Side-chain swaps in a minibinder against an SMI1/KNR4 family protein

The target was a bacterial protein of the SMI1/KNR4 family, possibly a single domain of it.

Target sequence: MLDPRIEPATPFTQTDITSIEQFLGRTLPEDYRVFACEYGGAFVGGLVDGNVELPILAFFGADVVISKLEIHADLRGDCVLPIADCELGNLYVIDRENSLHFINYYGGRTTSRKVADTFSDLLARIVISDE

Starting 74-residue binder: MDLAELASIIRKLARKLGMKHMSDKVKERAIDTFEKYVASEGKDGSYKELLKELAEILKEELKKQKKKKKKKKQ

Here is the predicted structure of the unmutated complex.
């Protein structure tokens, strides 16, 4: 069951899905596509694995996915799908093999770390705490 | 004094304000504000100033989002 603090926002339409797939040159993973059709753009405000180094702020709406691909030409060239970010603008992305990575742009060079094997695994590990 | 703390502050502020979206520009301003705080090396009152400035940045963004929501754009 999804944490109830994650609420639908700007769900992807079928036109949005087609546009992203054409722009990127790949199909969306099914687990992400199903989620995005209801929860695209949803605010999260949590931590993956409760890890302070893995903050996750919000899932992107479809227009933001396209915007990120326009800004980050390397992602488009590698068929890498940006899906969410953190409070600092670092990205969660799905690679060509449907694995999830966290890309950190700060510190003078871009680094990447694999965080999950599937979107569903990532989603299940998001912790939102009451403070 | 690290970026993980900044992210936590922003997260709490965003939730308190009911903010659902945050532009890259706002994130850049928040980082700039935090870097100025770090450069001040914890002068008396500077942490309080950091929180106040971050809150104002997010409040400004929330106002812009409400105005954009009112416009028809498709």

The site consisted mostly of strands and loops, including target residues Phe43 to Leu47, Pro55, Leu57, Asp85 to Leu88 and Tyr106. The binder met it with two helices and the loop between them. All structures and outcomes here were computed, with each verdict resting on a modelled interface instead of an experiment. Every candidate was made from, and compared with, the best design up to that point, called the parent sequence. Swaps always refer to binder positions.

Candidate 1. A7G/K27Y changed Ala7, which lay in the first helix against target Pro55 and Glu87, and Lys27, which reached from the second helix to form a salt bridge with target Asp85 and touch Glu87 and Leu88. The pair was predicted to be strongly deleterious and was dropped. No reliable binding pose emerged. Glycine tends to loosen helices and tyrosine lacks a positive charge, so either could have been responsible.

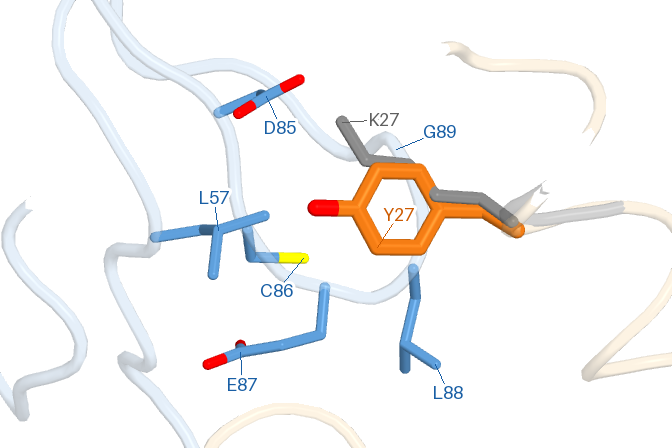
K27Y laid onto the parent's pose near Asp85, Glu87 and Leu88, with the old side chain gray, the new one orange and target residues blue. In every panel, a dashed line is a polar contact in that particular model; the description keeps to bonds found in a majority of the models.

Candidate 2. A14M/K27M put methionine at Ala14, a first-helix contact with target Phe43, and at Lys27, the partner of target Asp85. This was a much poorer predicted binder, without a well-defined pose, and the parent stayed. Crowding at Phe43, loss of the salt bridge, or both might explain it.

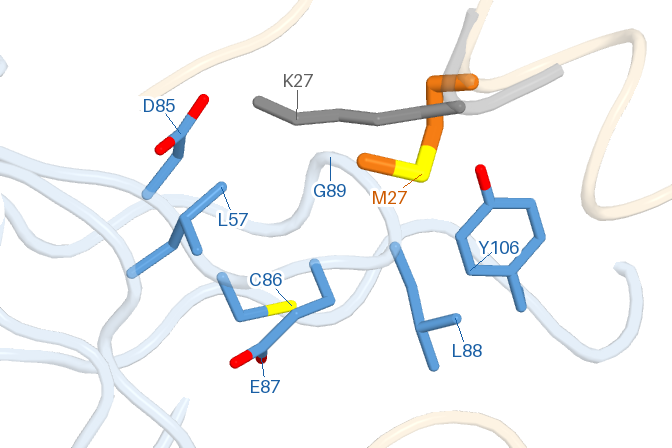
K27M laid onto the parent's pose near target Asp85, Glu87, Leu88 and Tyr106.

Candidate 3. R11M replaced first-helix Arg11, which rested on target Gly45, Leu47 and Glu87 and formed a salt bridge with that glutamate. Predicted binding fell sharply, so the swap was discarded. The model could no longer place the binder with confidence. Methionine is long and flexible like arginine, which suggests that the charged tip was the missing ingredient.

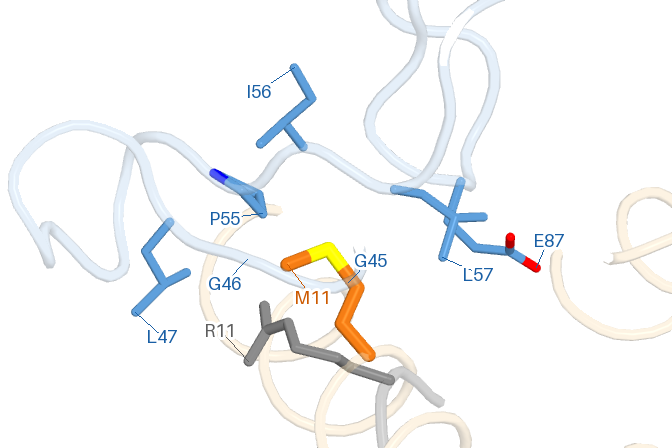
R11M beside target Gly45, Leu47 and Glu87.

Candidate 4. R15I altered Arg15, a first-helix residue hydrogen bonded to the backbone of target Val44 and Gly45. The modelled interaction got far weaker, and arginine was retained. The binder's position became uncertain, plausibly because an isoleucine side chain cannot donate hydrogen bonds to backbone carbonyls.

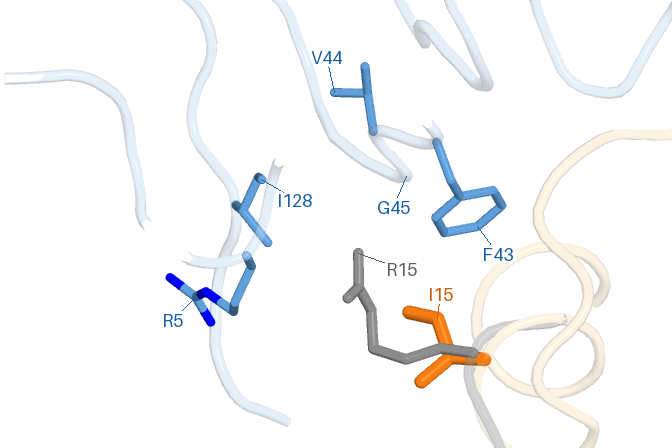
R15I laid onto the parent's pose near target Phe43, Val44 and Gly45.

Candidate 5. D24H changed second-helix Asp24, which formed a salt bridge with target Lys68 but also sat near the like charge of target Asp85. The swap was predicted to diminish binding greatly and was rejected. No dependable pose was found. A mostly neutral histidine would ease the repulsion, but the attraction to Lys68, or the fit of a small side chain, apparently mattered more.

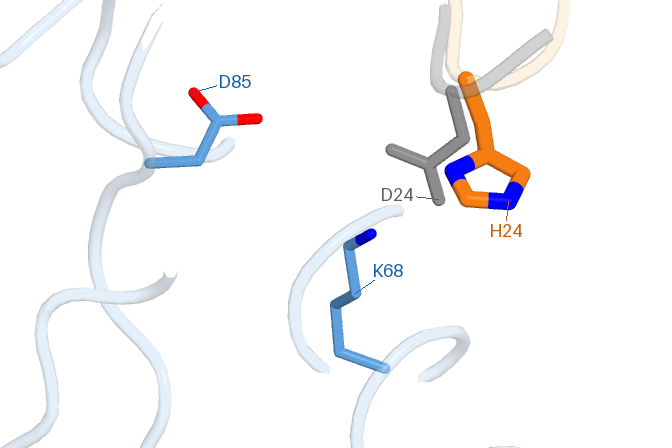
D24H with target Lys68 and Asp85.

Candidate 6. A4F/R11K changed Ala4, which touched target Val52 from early in the first helix, and Arg11, the partner of target Glu87. A far poorer predicted binder resulted, and neither swap was kept. Its docking was unresolved. Lysine preserves the charge but has less reach and fewer hydrogen bond donors, while phenylalanine adds considerable bulk; the two effects could not be separated.

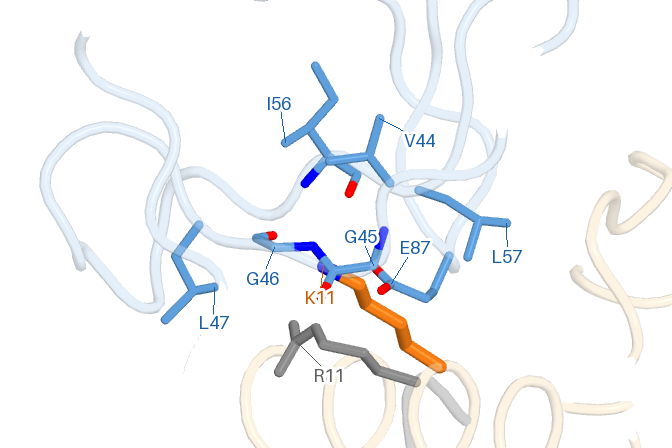
R11K laid onto the parent's pose near target Gly45, Leu47 and Glu87.

Candidate 7. R15S put a small polar residue in place of Arg15, the link to the backbone of target Val44 and Gly45. It was predicted to be highly deleterious, leaving the parent unchanged. The complex had no trustworthy arrangement. Serine can hydrogen bond but was probably too short; together with isoleucine, it suggested that this position needed both length and a polar tip.

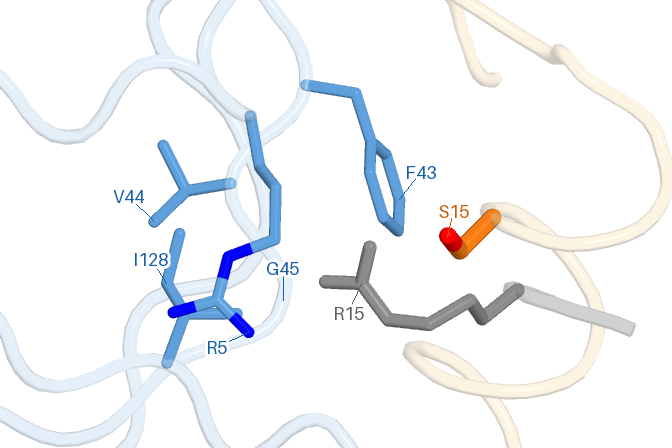
R15S near target Phe43, Val44 and Gly45.

Candidate 8. M22L changed Met22, which lay in the connecting loop against target Leu57. The swap was predicted to boost binding, and this candidate became the parent sequence. Leu22 kept the Leu57 contact. Elsewhere, binder Glu35 gained a hydrogen bond to target Tyr106, while binder Arg15 lost its bond to Val44 and kept the one to Gly45. The less flexible leucine may have seated the loop more firmly, though the contacts alone did not establish why it helped.

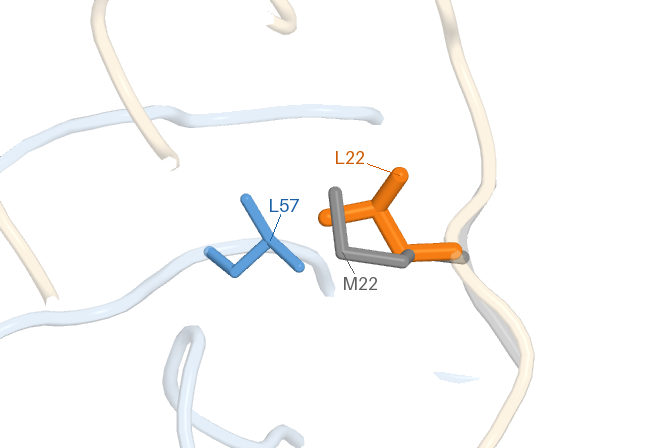
M22L next to target Leu57.

Candidate 9. K20F/K27M replaced two lysines: Lys20, which leaned on target Phe43 from the loop, and Lys27, paired with target Asp85. The modelled interaction became much weaker, and both lysines stayed. No clear pose showed whether the two phenylalanine rings could meet. Losing the charge at position 27 may have been enough, so Phe20 could not be judged separately.

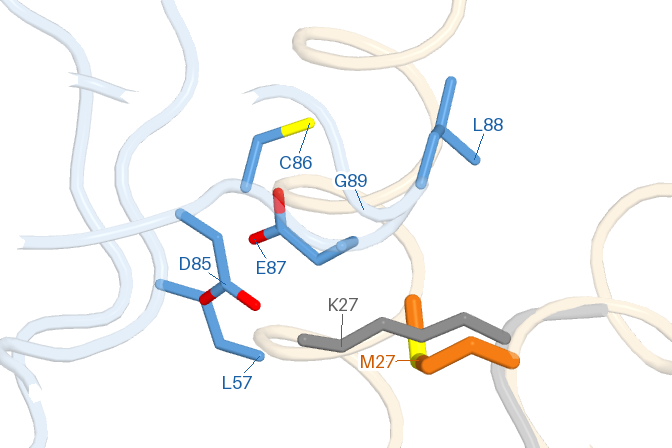
K27M laid onto the parent's pose near target Asp85, Cys86, Glu87 and Leu88.

Candidate 10. L22I/K27M exchanged Leu22, on target Leu57, for its isomer and again removed the lysine facing target Asp85. The combination was predicted to diminish binding severely and was set aside. The binder lacked a convincing placement. Isoleucine branches closer to the backbone and might have fitted the loop poorly, but K27M, common to three unsuccessful pairs, was also a suspect.

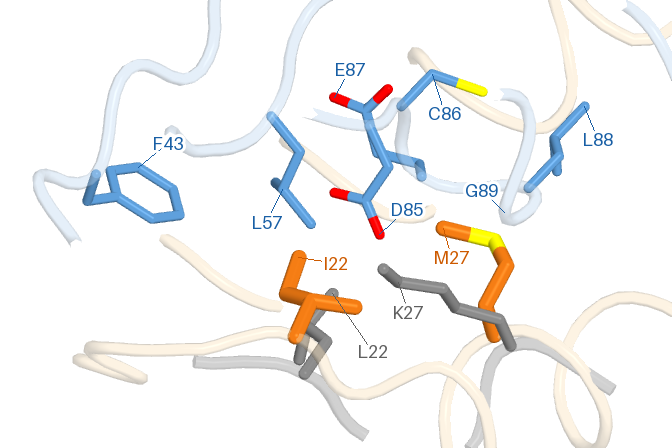
L22I/K27M laid onto the parent's pose near target Phe43, Leu57, Asp85 and Glu87.

Candidate 11. I10W enlarged Ile10, a first-helix residue lying against target Glu87. Tryptophan made a much poorer predicted binder and was not adopted. Its contacts could not be assigned reliably, but the large ring system may have lacked room where binder residues 7, 10, 11 and 27 converged on that glutamate.

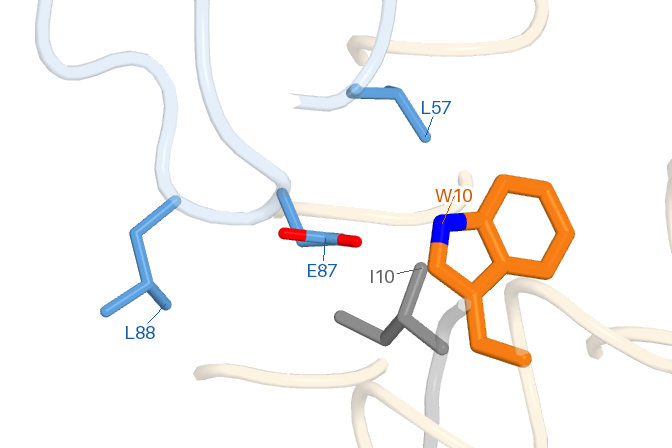
I10W near target Leu57, Glu87 and Leu88.

Candidate 12. K27E reversed the charge of Lys27, which bridged to target Asp85 and lay along Glu87 and Leu88. Predicted binding dropped steeply, and the parent was kept. No credible pose remained. Glutamate would face two acidic target residues, making repulsion a likely cause. As the only swap made alone at this position, it gave the clearest evidence that the acidic patch preferred a positive partner.

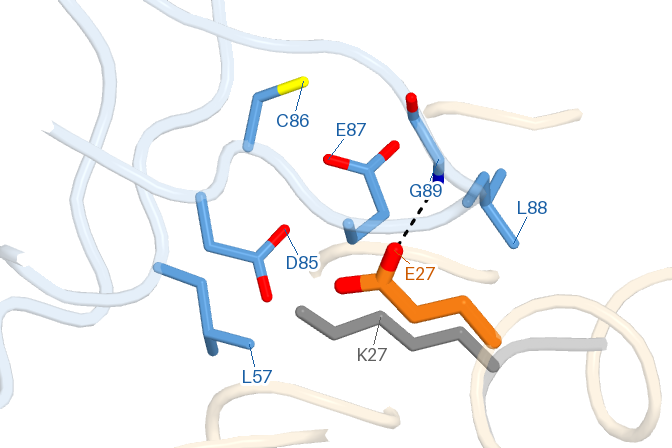
K27E facing target Asp85, Glu87 and Leu88.

Candidate 13. A7L enlarged Ala7, which in this parent touched target Pro55, Glu87 and Leu88. The swap was predicted to be very deleterious and went no further. The model did not settle on a pose. Alanine probably filled a tight space, where leucine would push the helix away from the target.

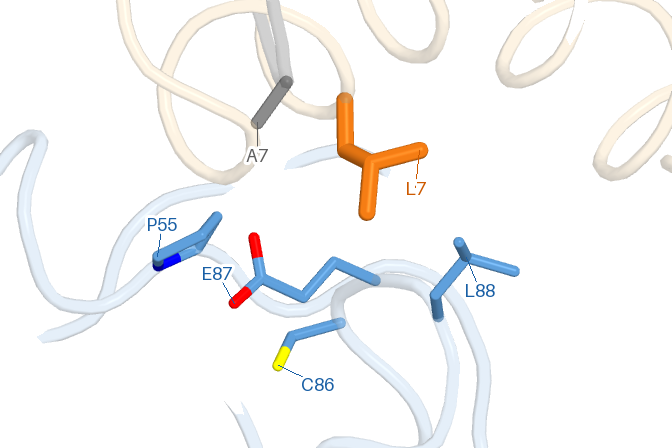
A7L among target Pro55, Glu87 and Leu88.

Candidate 14. R11L replaced Arg11, which now contacted target Gly45 and held its salt bridge to Glu87. The modelled interaction weakened drastically, so arginine stayed. The binding geometry was left in doubt. Like methionine, leucine offered a hydrophobic surface, which seemingly could not substitute for charge pairing.

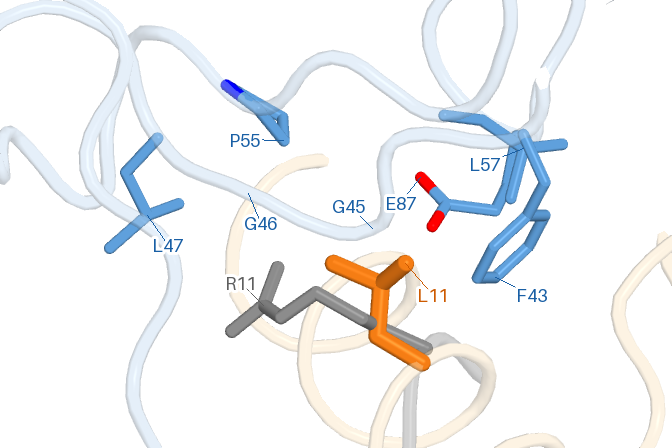
R11L near target Gly45, Leu47 and Glu87.

Candidate 15. L3F/R11Y introduced aromatic rings at Leu3, which lay on target Leu88 and Tyr106 near the start of the first helix, and at Arg11, opposite target Glu87. This candidate was a far poorer predicted binder and was abandoned, with no secure pose to inspect. Loss of the arginine could account for that, as in the single swaps, leaving the effect of Phe3 unknown.

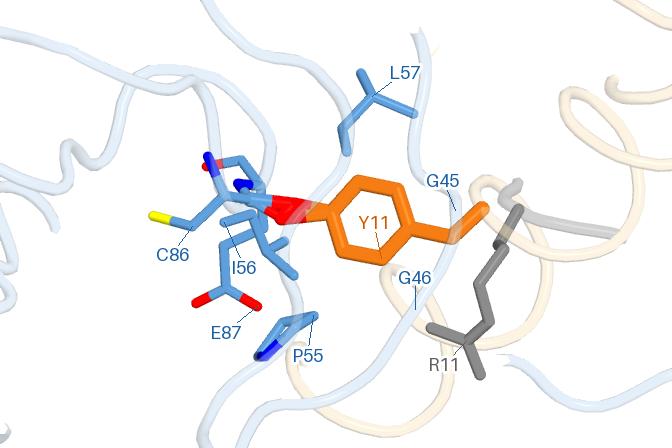
R11Y near target Gly45, Pro55 and Glu87.

Candidate 16. R15K/K27V changed Arg15, hydrogen bonded to the backbone of target Gly45, and Lys27, the partner of target Asp85. Together they were predicted to diminish binding heavily, and neither was carried forward. The pose was again unreliable. Valine is uncharged and a weak helix former, so the result did not show whether lysine could serve at position 15.

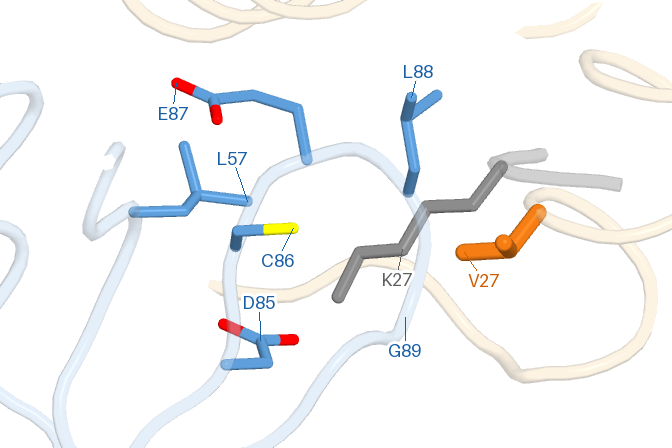
K27V beside target Asp85, Glu87 and Leu88.

Candidate 17. A4P/M19L changed Ala4, on target Val52, and loop residue Met19, which only grazed target Phe43. The pair was predicted to be beneficial, and both swaps entered the parent sequence. Pro4 still touched Val52, Leu19 stayed marginal to Phe43, and binder Lys27 gained a hydrogen bond to the backbone of target Cys86. Proline is often tolerated in a helix's first turn and may have stiffened it, or leucine may have steadied the loop. Neither was tested alone.

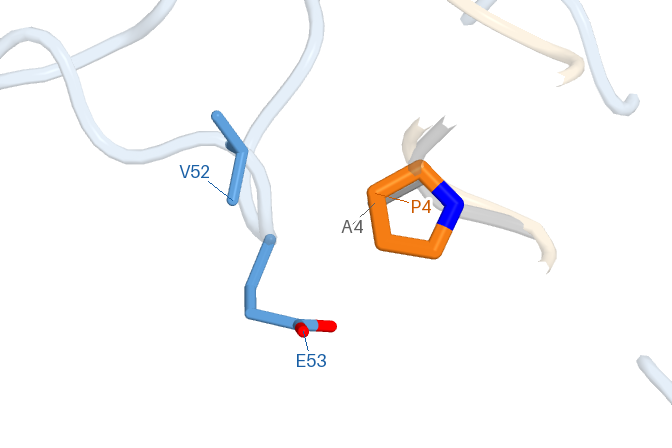
A4P near target Val52 and Glu53.

Candidate 17 was the best design overall. Carrying A4P/M19L/M22L, it was a far better predicted binder than the start, and its interface was modelled with confidence. That interface also included a salt bridge from binder Lys12 to target Glu131.

Final binder: MDLPELASIIRKLARKLGLKHLSDKVKERAIDTFEKYVASEGKDGSYKELLKELAEILKEELKKQKKKKKKKKQ

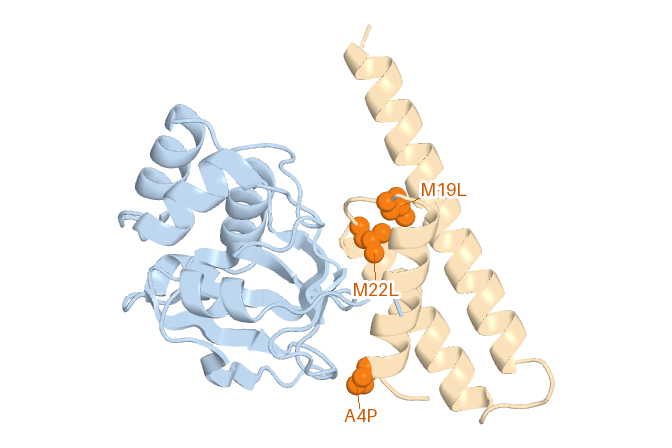
The whole final complex, with the target pale blue, the binder pale orange and the side chains that differ from the start as orange spheres.

For this target, the predictions favored a binder that kept its charged and polar anchors: Arg11 against target Glu87, Lys27 against Asp85 and the Cys86 backbone, Asp24 against Lys68, and the long Arg15 reaching the Gly45 backbone. Around these, they favored a small alanine at binder position 7, isoleucine over tryptophan at 10, and leucine over methionine at 22, against target Leu57. Pro4 and Leu19 were favored as a pair. Binder Leu3, Leu6 and Ile31 covered target Leu88, and Ala14 and Lys20 met Phe43, although none of these was probed alone. The changes to avoid, according to the predictions, were hydrophobic replacements for the two arginines, a short side chain at 15, histidine at 24, a negative charge at 27, and extra bulk at 7 or 10.